# Design review: a minibinder for an ACT domain-containing protein

An arginine on a target loop stood at the edge of this site, beside strands bearing both hydrophobic and acidic side chains. The target was an ACT domain-containing protein from Gammaproteobacteria, and the binder was a 90-residue design that faced it with two helices. All structures and binding outcomes here were predicted by computation, and none was measured.

Target sequence: MNKALISVLGTDQPGIMAAVATVITEHGGNIENLSQTLLQSVFGALLMVSMPEDKQCEELHEALQQVGQKMRLSIHVDPWDEQLTPWQENTPEVQPYILTVIGPDRRGLVAEVSTHLARHGVNITNIQAIFKGGKNPMDNLMVFEVDVPRSTVMQDLRDALDEVGQRLDIEIDTQHRKIFESVSNISN

Starting binder: SEEEEEEDREEEAYLLRELKRLLRKLKYYIRKLKRKKRREARGEDDDDDDDDLSIAEIQQIINYLIRKIIILKALLKLVRRRMARRRKQQ

Structure prediction before any mutation:
């Protein structure tokens, strides 16, 4: 079973996924995982596809390039190796946390927060701008969903993020699932 | 302005009502999860549940509610920061 990672990027329009999925199916592929997003007028998607052993990613790639030319999309197809990443192999136990970032839109905010997370071994699984204040530049909310290794000292991470918050005049809070895990672990 | 202040108070009240509603739902599903786990540990039959939800499905609902509650709390903080800024400017 051959695996392929497919990326699709371009101006949003009806029929993108229909065209991409149809070509995948015509080449005997099965979509095992899919994530797509829309950022204003920009479409982006990642697809994980399994292919029969008698099919090659090159043929699928060529067919998808024709879709990309027709619909003005950038489509890339890469062979996929199912092996765990070095980080996944070295960090088998993680806890999910949510960081909320409230305050003015500051240049470098994502870079600073992401840098501190990386320094503490924390992986970001999703970043989302929940609210942009329009006429009020002081009113923004961003959410970082992160996986924190069991070995990470959360107070050290919180202290580092608090320092960033003071410097940038933003409020960064770290929320975890302690309440849920505590309740779900209660026996009679 | 007076209009902006009233809008903030209305938004705060709305967010507080939604937060209370979601917290009640969270309590309900946490209690349901505890009951189902206790019954499973004793080897009892789950067929008596009204909604036929599995433990895994209840966990998913709880996780969804926790995310919404965290976001609502952050929105409340944002509104309250805006109200505090207005008081300083007055």
């Amino acid at each position: 079973m051959n695996k392929a990672l497919i990326s699709v990027l371009g101006t949003d329009q009806p029929g993108i996924m229909a065209a991409v999925a149809t070509v995948i199916t015509e080449h005997g592929g099965n979509i095992e995982n899919l994530s797509q997003t829309l950022l204003q007028s920009v479409f982006g998607a990642l697809l994980m596809v399994s292919m029969p052993e008698d099919k090659q990613c090159e043929e699928l790639h060529e067919a998808l390039q024709q879709v990309g030319q027709k619909m003005r999309l950038s489509i890339h197809v890469d062979p996929w190796d199912e092996q765990l990443t070095p980080w996944q192999e070295n960090t088998p136990e993680v806890q999910p946390y949510i960081l909320t970032v409230i305050g003015p839109d500051r240049r470098g905010l994502v870079a600073e927060v992401s840098t501190h997370l990386a320094r503490h071994g924390v992986n970001i699984t999703n970043i989302q701008a929940i609210f942009k204040g329009g006429k009020n530049p002081m009113d923004n909310l961003m959410v970082f969903e992160v996986d924190v290794p069991r070995s990470t000292v959360m107070q050290d991470l919180r202290d580092a993020l608090d320092e960033v918050g003071q410097r940038l005049d933003i409020e960064i809070d770290t929320q975890h699932r302690k309440i849920f895990e505590s309740v779900s672990n209660i026996s009679n | 302005s007076e209009e902006e202040e009233e809008e903030d108070r209305e938004e705060e009240a709305y967010l507080l009502r939604e937060l209370k509603r979601l917290l009640r739902k969270l309590k309900y599903y946490i209690r349901k999860l505890k009951r189902k786990k206790r019954r499973e540990a004793r080897g009892e039959d789950d067929d008596d549940d009204d909604d036929d939800l599995s433990i895994a499905e209840i966990q998913q609902i709880i996780n969804y509610l926790i995310r919404k509650i965290i976001i609502l709390k952050a929105l409340l903080k944002l509104v309250r920061r805006r109200m505090a800024r207005r008081r300083k400017q007055q």

## 1. N63->R and I70->L

Both changes lay on binder helix 2, where N63 grazed target R177 and I70 rested against target I98 and Q175. The modelled interface deteriorated sharply, and the starting design was retained.

The variant could not be placed reliably on the target. Repulsion between R63 and target R177, or a poor fit of the differently branched leucine, may have been responsible.

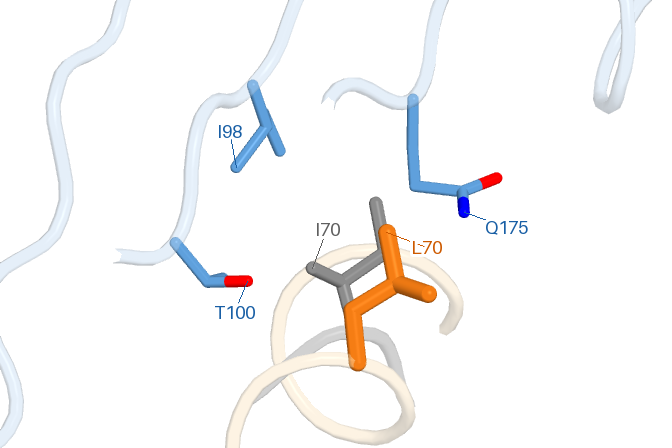
I70->L near target I98, T100 and Q175, with the old side chain gray, the new one orange and target residues blue. Only one of the repeated predictions is pictured each time, with dashes for its possible hydrogen bonds; the text counts only contacts that most of the models share.

## 2. K37->R and I62->L

K37 on helix 1 brushed target S184, while I62 on helix 2 had no lasting partner. This pair improved the modelled interface and was carried forward.

Neither new side chain held a steady contact with the target, so the contacts left the gain unexplained.

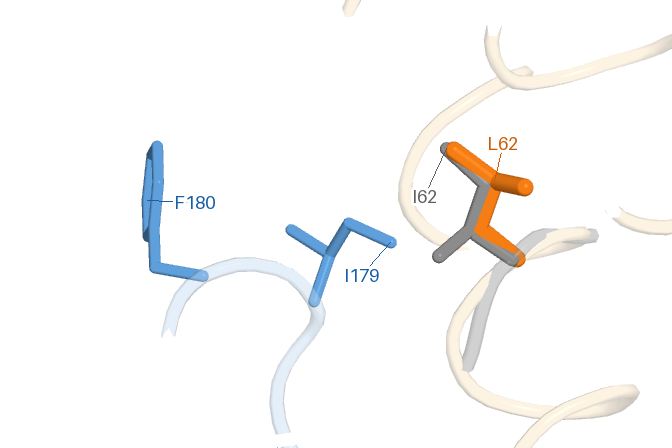
I62->L beside target I179 and F180.

## 3. K20->A, Q59->E and I66->T

K20 on helix 1 and Q59 on helix 2 made no stable target contact, whereas I66 on helix 2 lay against target R177 and I179. The modelled interface improved, and all three changes were kept.

T66 still met R177 but released I179, and binder L62 now reached target F180. A20 and E59 remained unengaged. A smaller, more polar residue may have suited this charged loop, although its effect was not isolated.

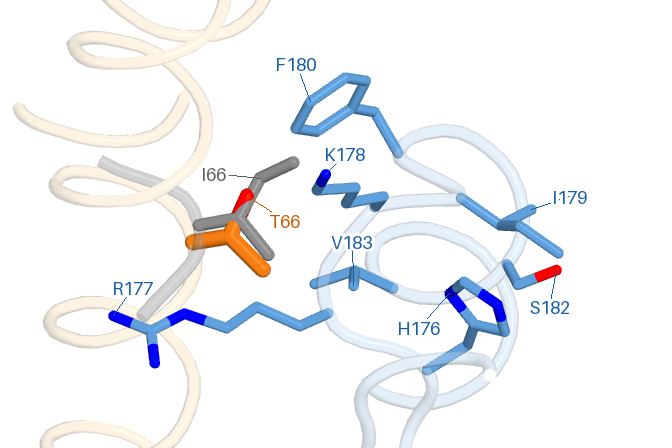
I66->T with target R177, K178, I179 and F180.

## 4. L26->F and R67->L

L26 on helix 1 skimmed target F180. R67 on helix 2 contacted target I98, hydrogen-bonded to Q128 and formed a salt bridge with E145, but also pressed against the like-charged R177. The modelled interface was essentially unchanged, and neither change was adopted.

F26 packed against F180, and L67 against I98 and R177. Binder N63 gained hydrogen bonds to R177, and binder E59 met F180. These gains and the relief of repulsion may have offset the arginine's lost polar bonds.

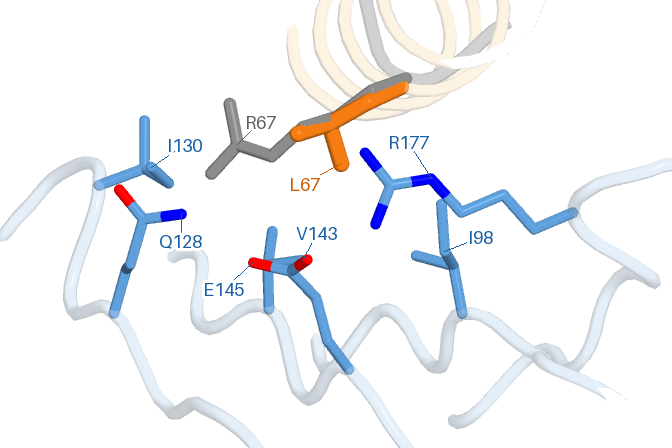
R67->L among target I98, Q128, E145 and R177.

## 5. K73->A, K77->R and R82->S

Along helix 2, K73 grazed target S187, K77 lay on target I102 while pairing with E171 and D173, and R82 paired with target D139. With these changes the modelled interface deteriorated, so they were dropped.

R77 kept I102 and D173 and hydrogen-bonded to target T100, but lost E171. S82 only brushed target N136 and D139, and A73 had no steady partner. The lost salt bridges probably outweighed a new one between binder E7 and target K135.

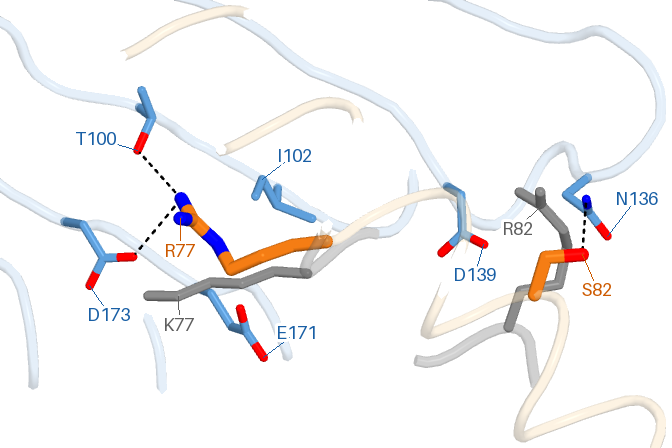
K77->R and R82->S with target T100, I102, D139, E171 and D173.

## 6. L75->Y, K77->Q and L78->E

On helix 2, L75 sat against target F131 and L141, and L78 against target F131, D139 and N140. K77 held its contacts with target I102, E171 and D173. A large deterioration of the modelled interface ruled the variant out.

No dependable binding arrangement emerged. Glutamine removed a charge suited to the acidic pair, glutamate brought negative charge toward D139, and tyrosine added bulk. Any of these could have contributed.

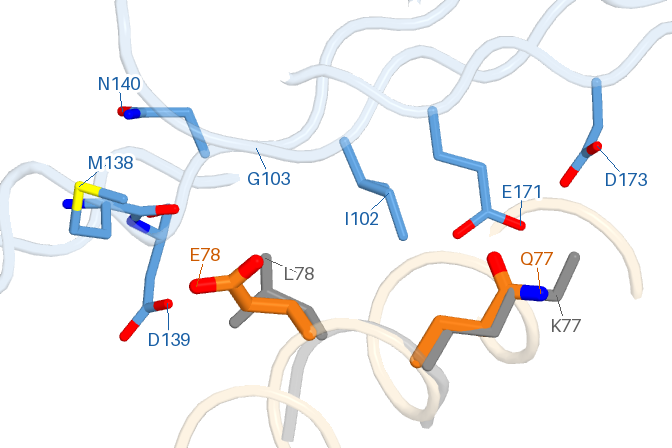
L78->E and K77->Q, drawn on the earlier design's pose, near target I102, D139, N140, E171 and D173.

## 7. L62->E, I71->K and K77->R

L62 touched target F180, I71 nestled against target I130 and V143, and K77 bridged to target E171 and D173, all from helix 2. The modelled interface deteriorated severely, and the best design so far stood.

The binder's position was too uncertain to assign contacts. K77->R had appeared in the milder setback of variant 5, so the charges placed against hydrophobic residues at positions 62 and 71 were the likelier cause.

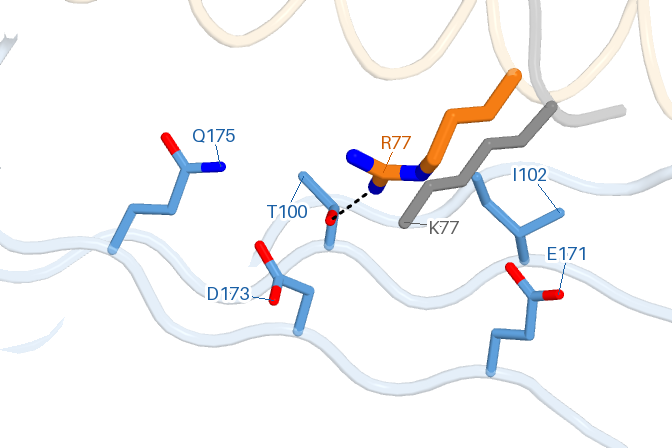
K77->R near target T100, I102, E171 and D173.

## 8. N63->K, L75->V and R85->E

On helix 2, N63 lightly touched target R177, K178 and F180, and L75 covered target F131 and L141. R85 lay on target M138 and paired with D139. The modelled interface deteriorated greatly, and nothing was kept.

K63 still grazed the same basic loop, V75 scarcely reached L141, and E85 lost its partners. Binder K77 also lost its salt bridge to target D173, despite new binder contacts with target N185 and I186. Mismatched charges at both ends of the site were a plausible explanation.

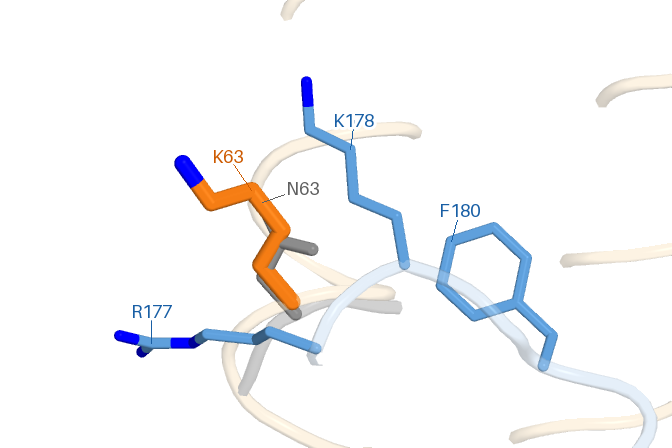
N63->K beside target R177, K178 and F180.

## 9. I69->Y, K73->R and L78->P

Of these helix 2 residues, I69 had no regular partner, K73 skimmed target S187, and L78 rested on target F131, D139 and N140. The variant was set aside because the modelled interface deteriorated.

The binder shifted. Y69 reached target F180 and R73 was unengaged, while P78 retained only D139 and binder R85 lost target M138 and D139. Proline lacks the backbone hydrogen-bond donor a helix needs, so it may have distorted this stretch.

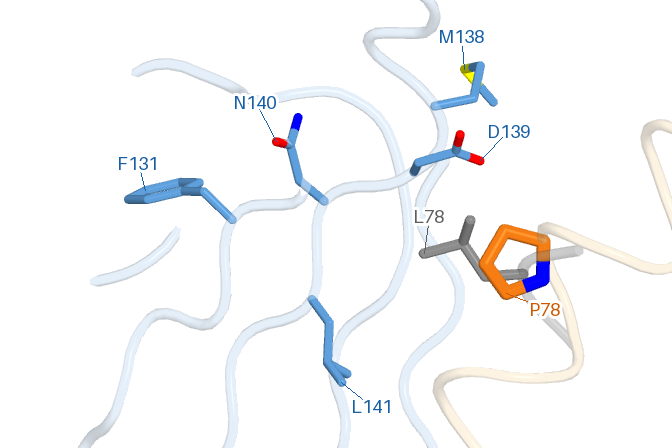
L78->P with target F131, M138, D139 and N140.

## 10. N63->D, Y64->D and R67->L

On helix 2, N63 brushed target R177, K178 and F180, and Y64 had no steady contact. R67 bonded to target Q128 and E145 while lying against I98 and R177. Here the modelled interface improved, making this the best design so far.

D63 formed a salt bridge with K178 and a backbone hydrogen bond to R177. D64 grazed R177, and L67 packed against I98 and E145. Since R67->L had brought no net gain alongside L26->F, the aspartates facing the basic loop probably helped, perhaps together with removal of the arginine.

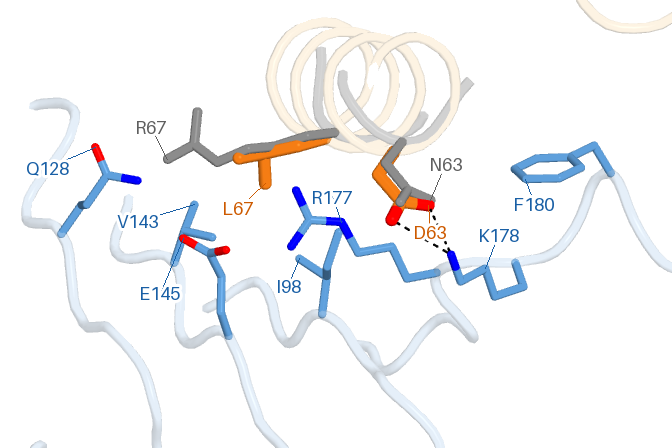
R67->L and N63->D among target I98, E145, R177 and K178.

## 11. K27->D, L75->K and L78->I

K27 on helix 1 had no consistent partner. On helix 2, L75 touched target L141, and L78 touched target I102 and D139. The modelled interface improved, and the three changes went forward.

I78 added target F131 to those contacts, while K75 only skimmed target I130 and L141, and D27 stayed unengaged. Binder I30 gained target E181, though binder K77 packed less against the target. Isoleucine may have fitted its hydrophobic neighbours better, but no single change could be credited.

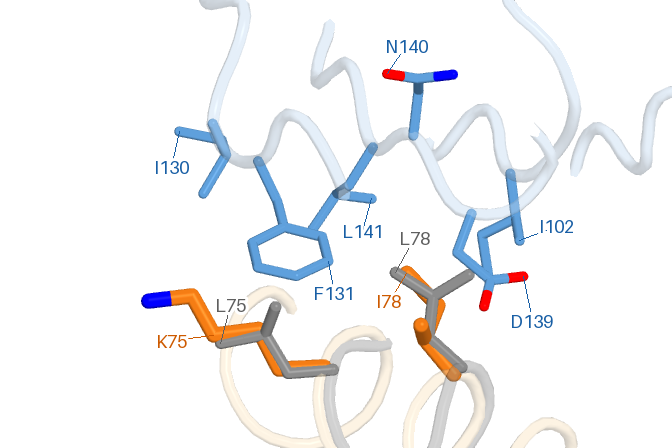
L78->I and L75->K near target I102, I130, F131, D139 and L141.

## 12. D64->K, I71->M and R82->Y

Along helix 2, D64 grazed target R177, I71 sat on target I130 and V143, and R82 met target N136 while pairing with D139. Deterioration of the modelled interface followed, and the changes were discarded.

K64 still grazed R177, now with a like charge. M71 kept only I130, and Y82 only N136. The lost packing, the lost salt bridge and the charge reversal were all possible causes.

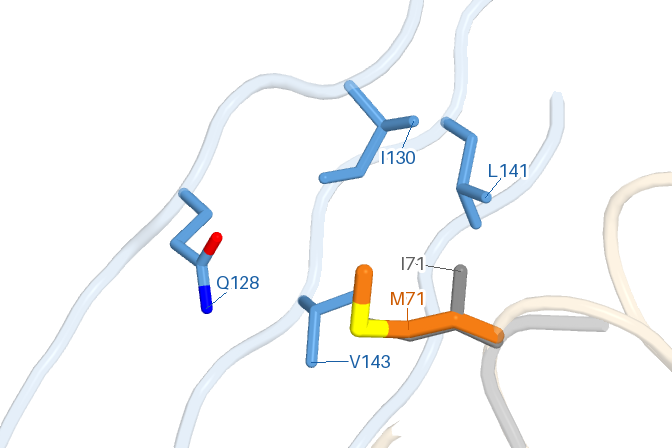
I71->M with target Q128, I130, L141 and V143.

## 13. E4->I, R37->K and I71->S

On helix 1, E4 brushed target K135, and R37 by now formed a salt bridge with target E181. I71 on helix 2 covered target I130 and V143. The modelled interface deteriorated steeply, so the variant was not retained.

Neither I4 nor K37 held a contact, and S71 barely reached target L141 and V143. Binder L26 and T66 left target F180, which binder L62 met instead. Small, polar serine probably left the hydrophobic patch poorly filled, and losing the E181 bridge may have added to the cost.

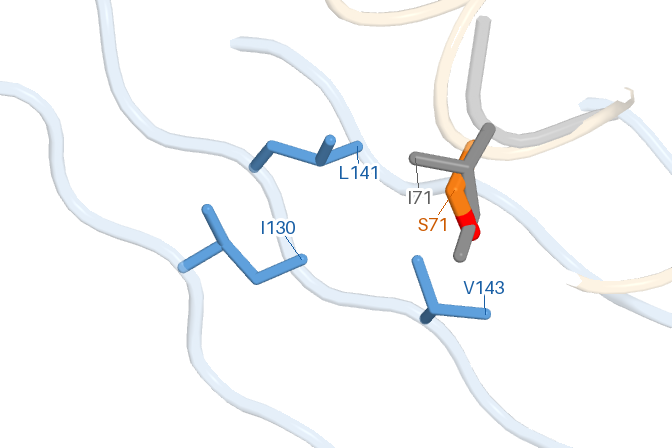
I71->S beside target I130, L141 and V143.

## 14. L26->V and K34->R

On helix 1, L26 leaned on target F180 and K34 lightly touched target E181 and S182. The modelled interface held roughly level, and the best design so far remained in place.

V26 still packed against F180, now joined by binder L23, and R34 grazed target S184. Binder L33 met target E181, but the like-charged binder E59 also came near it. This edge seemed to tolerate conservative changes.

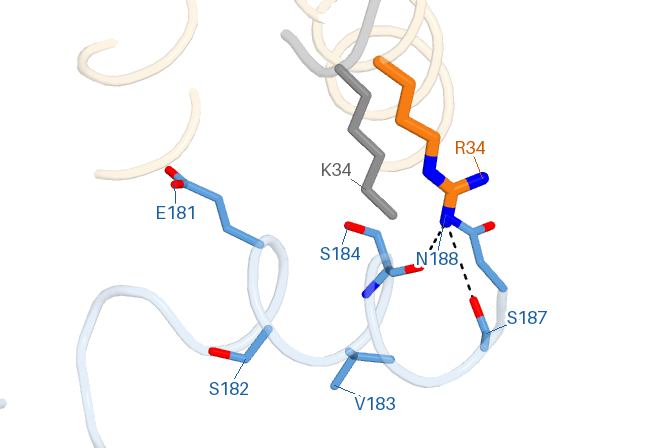
K34->R near target E181, S182, V183 and S184.

## 15. T66->I and R82->L

On helix 2, T66 lay against target R177 and F180, while R82 contacted target N136 and paired with D139. The modelled interface deteriorated, and both changes were left behind.

I66 kept only R177, and L82 only N136. Contacts rearranged elsewhere, with binder I71 losing target V143. Loss of the D139 salt bridge was a likely factor, as in variants 5 and 12, though restoring isoleucine may also have mattered.

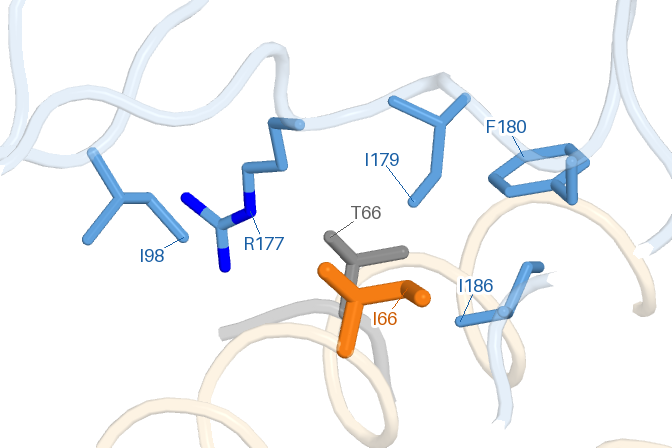
T66->I with target I98, R177, I179 and F180.

## The final design and what the target favored

Variant 11 was the best overall, with a confidently predicted interface that was greatly improved over the start. It combined the changes from variants 2, 3, 10 and 11.

Final binder: SEEEEEEDREEEAYLLRELARLLRKLDYYIRKLKRKRRREARGEDDDDDDDDLSIAEIEQILDDLTLKIIILKAKLKIVRRRMARRRKQQ

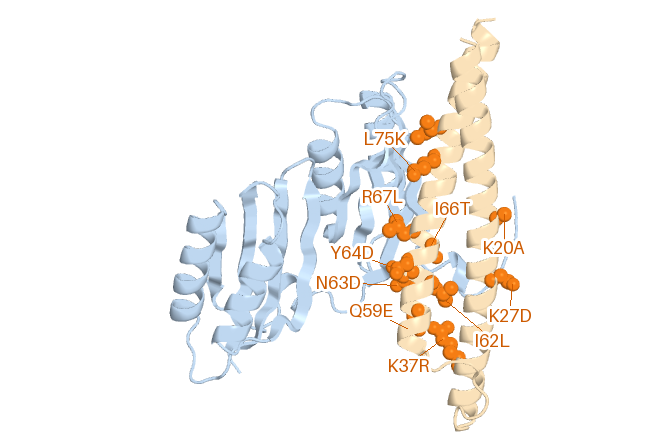
The whole final complex, with the target pale blue, the binder pale orange and side chains that differ from the start as orange spheres.

The predictions favored a hydrophobic stripe on binder helix 2, formed by L67, I70, I71, A74 and I78, over target strands bearing I98, I102, I130, F131, L141 and V143. Isoleucine appeared to suit position 71 particularly well, whereas position 75 accepted lysine. Binder L26, I30 and T66 gathered around target F180, and binder R37 paired with target E181.

Around that stripe, the predictions favored complementary charges. Acidic binder residues at 63 and 64 faced target R177 and K178, binder K77 and R81 met the target's E171 and D173 patch, and binder R82 and R85 paired with target D139.

Every variant combined changes, so these preferences remained inferences. The predictions disfavored variants with positive charge at binder position 63 or 64, a replacement for I71, glutamate or proline at 78, or the loss of K77, R82 or R85.